Client: The target is a Cupin type-2 domain-containing protein from Chloroflexota.

Target sequence: MTTLTQLEWRTMADDHRYLIRDMALGDTTISETVLHPDQSTKGHAHPWPEVYLCNAGEGTLYLDHDGGHPLVAGARYVIPGGVHHRVSTVKGVTFTCVFEGPRR

Starting minibinder: SEDEEEEELEELLEELLRELGLENDEEFRRAVREFTRMVRRFIRAAAEGRLTPEEQYRALAEIIEFVNKFSPEKRIVLWVVFLLLMQRYERRR

Modelled complex:
Amino acid sequence: MTTLTQLEWRTMADDHRYLIRDMALGDTTISETVLHPDQSTKGHAHPWPEVYLCNAGEGTLYLDHDGGHPLVAGARYVIPGGVHHRVSTVKGVTFTCVFEGPRR
Amino acid sequence: SEDEEEEELEELLEELLRELGLENDEEFRRAVREFTRMVRRFIRAAAEGRLTPEEQYRALAEIIEFVNKFSPEKRIVLWVVFLLLMQRYERRR
Repeated sequence: MTTLTQLEWRTMADDHRYLIRDMALGDTTISETVLHPDQSTKGHAHPWPEVYLCNAGEGTLYLDHDGGHPLVAGARYVIPGGVHHRVSTVKGVTFTCVFEGPRR
Repeated sequence: SEDEEEEELEELLEELLRELGLENDEEFRRAVREFTRMVRRFIRAAAEGRLTPEEQYRALAEIIEFVNKFSPEKRIVLWVVFLLLMQRYERRR
């Protein structure tokens, strides 16, 4: 990704919970998250759909208090607009998100 | 392999279109094919050292302009395709 001079990643968070890096492409954001062991994302919802692509590790994707969905390498999910979503992990998980607009 | 990668891309694309209610939008499906060709040309040229940094900037701007003509859900599909094509390139390096 970074070998093309016009693709810039910005670190949005780097703490005990996660490392999050975003790339803005027009009005769309591509985001990569490394969620550290025993951590969870805070959860949120937004009006447009979001796509999750799991790169490595293992975790669980929770949708509107639904039962968890496995987030393992190669797993893919389309999250409808307005649906609250959150990820948790025991051993750590790395995933990519694609969503409209800036990070909220 | 290249054939397996193409099948994986097609499977994901069909899943995205179905989940977003776009599976029968033939005009958009044609646009996705055009976009894919545009992105592949860009990746190949950049990987082969045939683009200066300024040319890469202009090519990326053209790609962004193409995507910006579409509704938010369609933009998500196009950028996922872009991401997957870029990821396949990075794996081969």

Consultant: All structures and effects on binding here are a model's predictions, presumably reasonable but not measured.

Client: What does F82->Y do to the binder?

Consultant: Predicted affinity falls sharply. In helix 4, F82 rests against the target's L25, a contact tyrosine fails to hold. The binder shifts, and its F42 and L83 lose the target's L4 and T96. The added hydroxyl may fit poorly in these nonpolar surroundings.

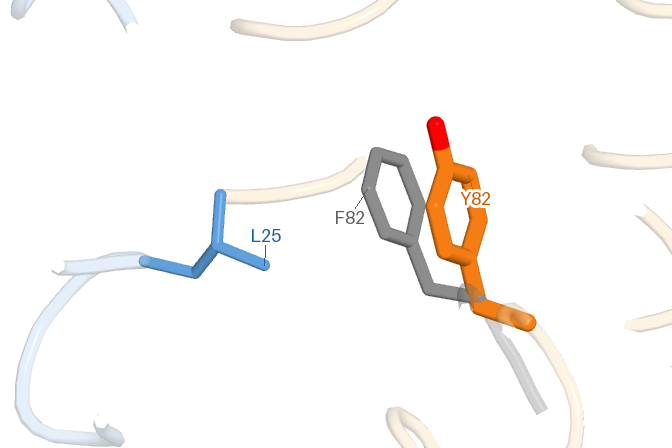
F82->Y beside target L25, with the old side chain gray, the new one orange and target residues blue. The close-ups each come from a single predicted structure, whose polar contacts are dashed; the text counts only contacts that most of the models share.

Client: And I76->K?

Consultant: This also brings a steep fall in predicted affinity. I76, in helix 4, lies against the target's P49 and E100, and with lysine the binder has no reliable placement. Burying a charge probably costs more than pairing with E100 could repay.

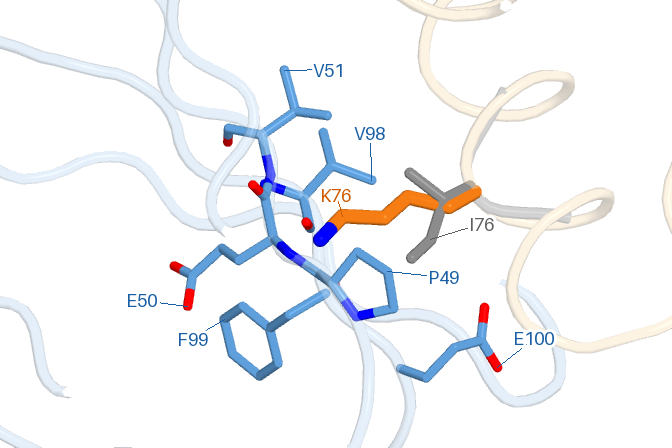
I76->K laid onto the earlier pose, near target P49, V51, V98 and E100.

Client: What about L60->V/I76->L?

Consultant: Predicted affinity falls. V60, in helix 3, still meets the target's L7. L76 keeps the target's P49 but trades E100 for V51 and V98, and the binder's R75 loses its salt bridge to target D27. Side-chain shape may matter here, though either change could be responsible.

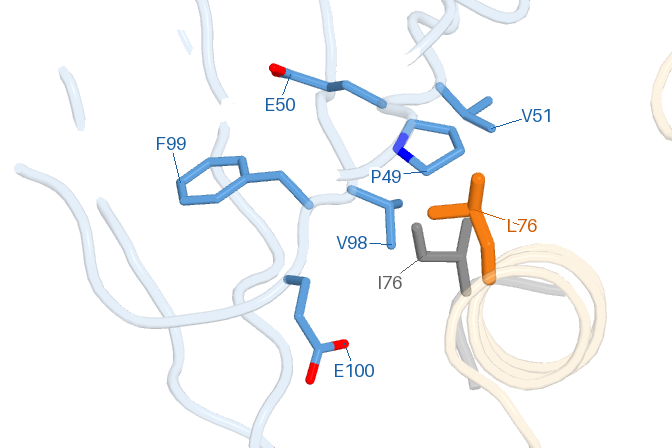
I76->L among target P49, V51, V98 and E100.

Client: How does L20->E fare?

Consultant: It sends predicted affinity far down. L20, in helix 1, covers the target's P49 and V78, whereas the mutant finds no dependable pose. That nonpolar patch likely offers a carboxylate nothing to replace the water it sheds.

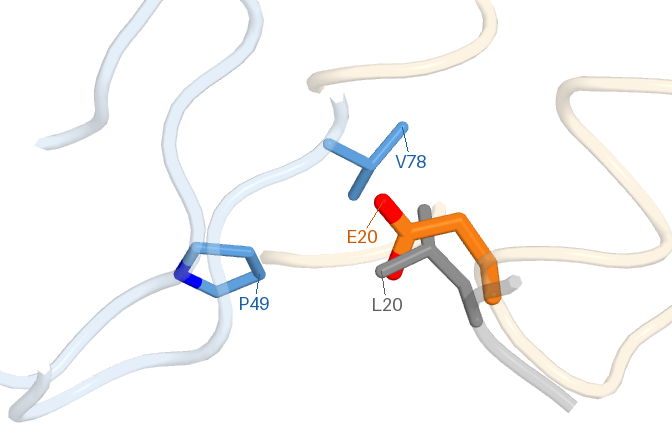
L20->E by target P49 and V78.

Client: What happens with L12->F/I64->V/V80->T?

Consultant: Predicted affinity rises, making this the current lead. In helix 1, L12 meets only the target's R76, while the larger F12 also spreads over V51, L53 and V78. V64 gives up a faint touch on target G26, and T80 loosens the contact with target V51 and V98. The binder's E8 gains a backbone hydrogen bond to target R76, and its L84 reaches target L53. The aromatic ring is a plausible cause, but no mutant isolates it.

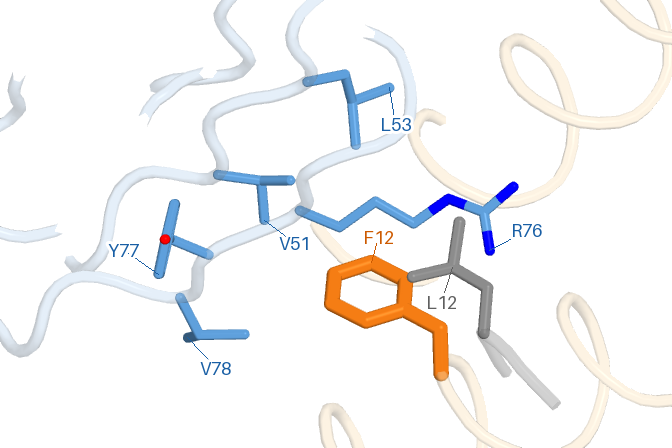
L12->F with target V51, L53, R76, Y77 and V78.

Client: On that lead, what about L20->R/E90->A?

Consultant: Predicted affinity drops heavily, and the pose becomes uncertain. L20 sits on the target's P49, while E90, in helix 4, only grazes its T2. The changes are confounded, but the glutamate result also suggests that position 20 dislikes charge.

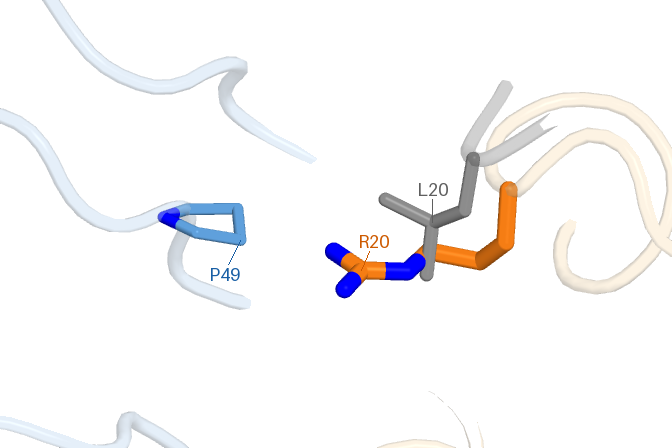
L20->R next to target P49.

Client: And E8->D/T80->Q/Q87->D?

Consultant: There is a large fall in predicted affinity, with no trustworthy pose. In the current lead, E8 hydrogen-bonds to target R76, T80 skims target V51 and V98, and Q87 skims target L53, N55 and T96. A longer polar group or new charge may suit these largely nonpolar strands badly, but the blame cannot be assigned.

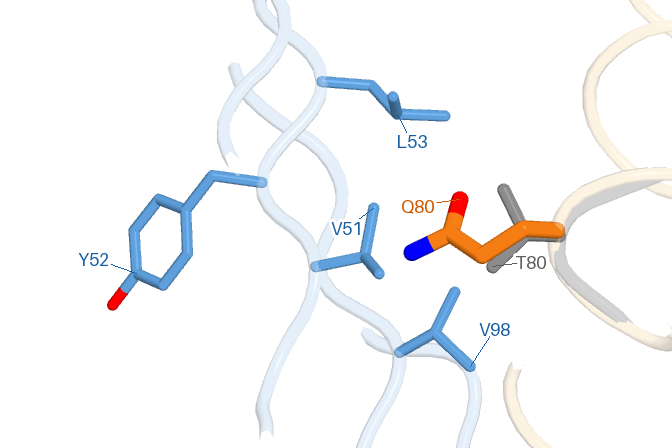
T80->Q laid onto the earlier pose, near target V51, L53 and V98.

Client: Does Y89->H make a difference?

Consultant: Predicted affinity is essentially unchanged, so the current lead stays. Neither ring at this helix 4 position keeps a lasting contact with the target, which may explain the tolerance.

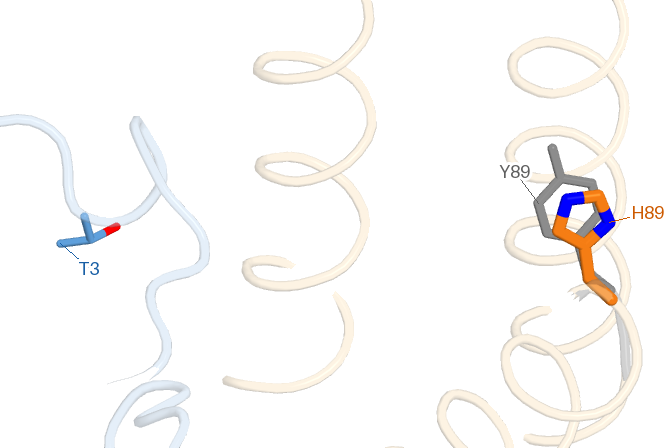
Y89->H near target T3.

Client: How about E8->N/P72->Q/E90->K?

Consultant: Predicted affinity plunges, and the binder cannot be placed with confidence. The changes affect E8's hydrogen bond to target R76, P72's seat against target W48 and E100, and E90's light touch on target T2. Their separate effects are unresolved.

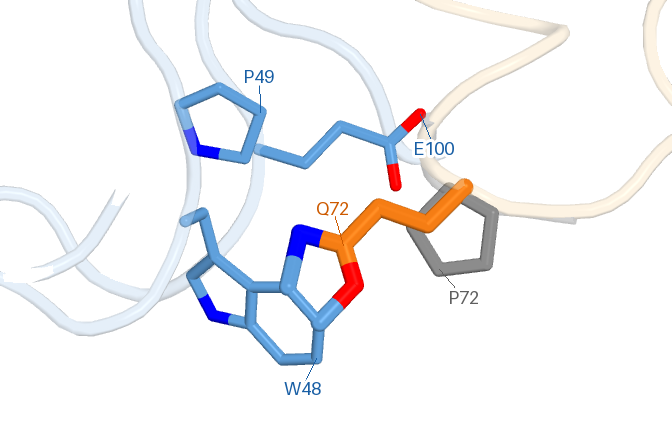
P72->Q beside target W48, P49 and E100.

Client: What does E90->S do alone?

Consultant: It lowers predicted affinity. Serine loses glutamate's faint contact with the target's T2, which hardly explains the fall. Glutamate might help through its charge or by favoring the helix, consistent with the losses in the mutants carrying alanine or lysine here.

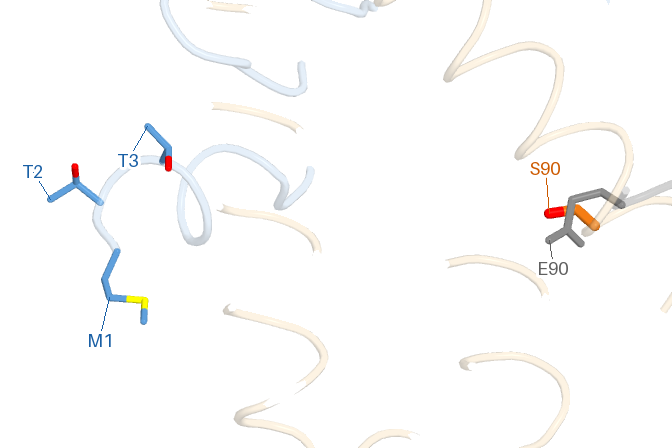
E90->S near target M1, T2 and T3.

Client: And I76->A/F82->L?

Consultant: Predicted affinity falls a long way, leaving no convincing pose. In the current lead, F82 has no persistent target contact, whereas I76 lies against target P49 and E100. Alanine could leave a hollow there, though the leucine may also contribute.

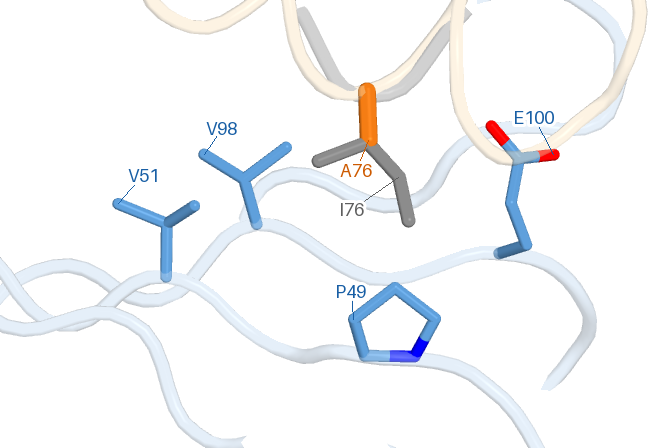
I76->A among target P49, V51, V98 and E100.

Client: What comes of E19->Y?

Consultant: Predicted affinity holds about level, and the change is not kept. Tyrosine retains glutamate's contact from helix 1 to the target's V78 and adds its P80. Extra coverage here apparently earns little.

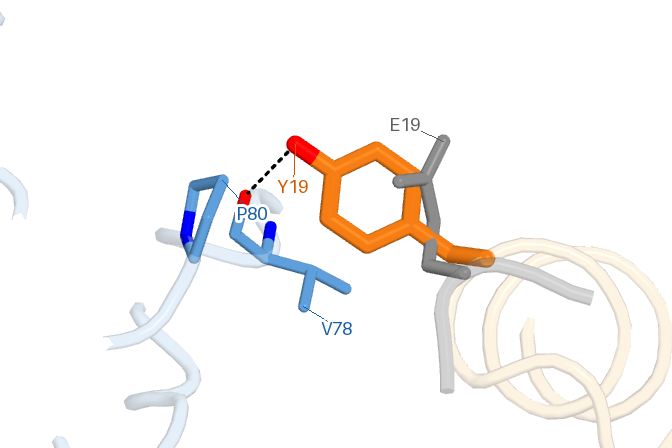
E19->Y with target V78 and P80.

Client: And E8->V?

Consultant: Predicted affinity hardly moves, so the current lead stands. The backbone hydrogen bond to target R76 gives way to a glancing contact. That bond seems dispensable, so its loss alone is unlikely to explain the earlier mutants with D8 or N8.

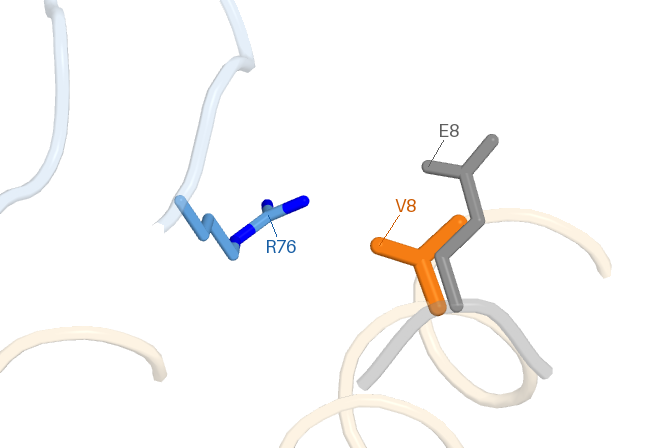
E8->V beside target R76.

Client: What about L84->M/M86->I?

Consultant: Predicted affinity goes up, and this becomes the current lead. In helix 4, position 84 moves from the target's L53 to its R76. I86 settles against target L4 and L7, where M86 has no stable contact. The binder's Q56 gains hydrogen bonds to the backbone of target T3 and T5 and a contact with Q6, while E8 loses its backbone bond to target R76. A better grip on the target's N-terminal loop may be the reason, though neither change can be credited alone.

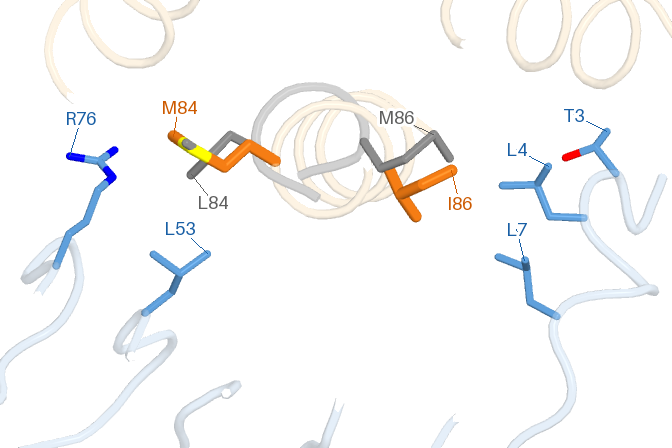
L84->M/M86->I with target T3, L4, L7, L53 and R76.

Client: From there, how does L83->V do?

Consultant: Predicted affinity rises, so valine joins the current lead. It keeps leucine's contacts with the target's I30 and L53 but gives up T96. The binder's F12 trades target V78 for Y77, and its F82 and I86 lose target L7. These contacts do not readily explain the gain; perhaps the smaller side chain seats helix 4 more comfortably.

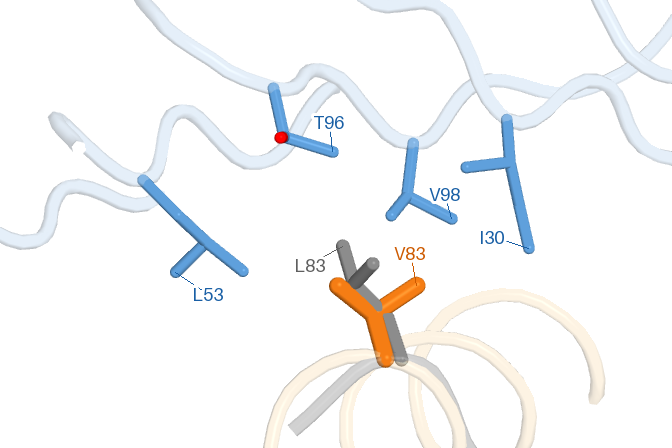
L83->V among target I30, L53, T96 and V98.

Client: And N68->S?

Consultant: Predicted affinity stays about the same, and N68 is retained. From helix 3 it only brushes the target's G26 and D27. Serine lets go of both, while the binder's I86 picks up target M1. Position 68 looks peripheral.

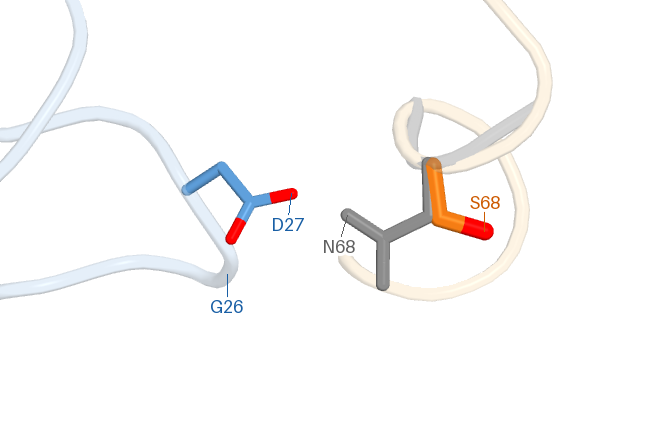
N68->S near target G26 and D27.

Client: What is the effect of L60->N?

Consultant: There is no real change in predicted affinity, so L60 stays. Leucine's contacts with target L7 and L25 become light touches on T3, Q6 and L7. The binder's I76 gains target E100, and its F42 loses target L4. Position 60 apparently need not be hydrophobic.

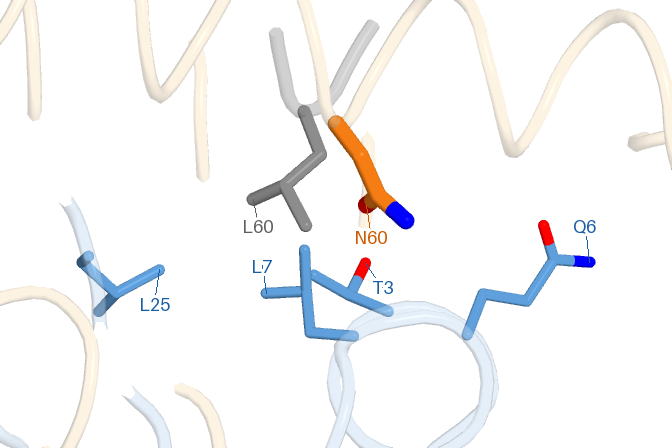
L60->N with target T3, Q6, L7 and L25.

Client: And L60->V/P72->Q/Y89->V?

Consultant: Predicted affinity falls. V60 keeps target L7 but loses L25, and Q72 preserves proline's contacts with target W48 and E100. V89 forfeits the hydrogen bond and packing that Y89 makes with target T3 in the current lead. The binder's E73 loses target W48, while its F82 gains target L4 and its V83 and I86 reach target M1. Losing the T3 bond may matter, but no change is isolated.

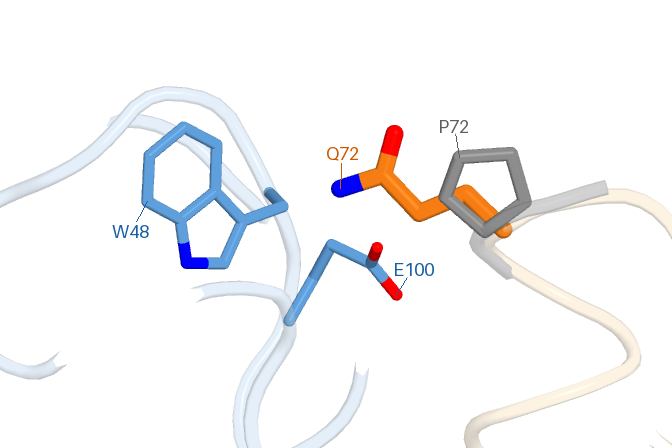
P72->Q against target W48 and E100.

Client: Which design comes out best overall?

Consultant: The one carrying L12->F/I64->V/V80->T/L83->V/L84->M/M86->I. Its predicted affinity is far above the starting design's, and its modelled interface is confident.

Final sequence: SEDEEEEELEEFLEELLRELGLENDEEFRRAVREFTRMVRRFIRAAAEGRLTPEEQYRALAEIVEFVNKFSPEKRIVLWTVFVMLIQRYERRR

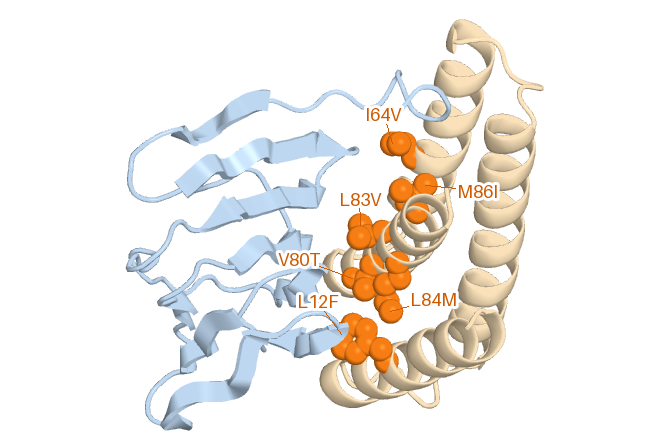
The whole final complex, with the target pale blue, the binder pale orange and side chains that differ from the start as orange spheres.

Client: So what does this target want from a binder?

Consultant: The predictions favor well-fitted hydrophobic side chains from helices 1 and 4. Single changes support L20 and I76 against the target's P49, phenylalanine over tyrosine at 82, and valine over leucine at 83, against target I30 and L53. F12, M84 and I86 are favored within combinations: F12 covers target V51, R76 and Y77, M84 meets R76, and I86 meets L4. The binder's L16 and W79, never varied, add nonpolar contacts, the former with target V51 and V78, the latter with L25 and T28.

Polar links complete the modelled interface. The binder's R75 forms salt bridges with target D27 and E100, and its E8 with target R76. Its Q87 hydrogen-bonds to target N55 and T96, and its Q56 and Y89 to target T3.

Binder positions 8, 19, 60 and 68 each tolerate the single change tried. The predictions argue against charge at 20 or 76, tyrosine at 82 and serine at 90, and, less certainly, against reshaping or shrinking I76.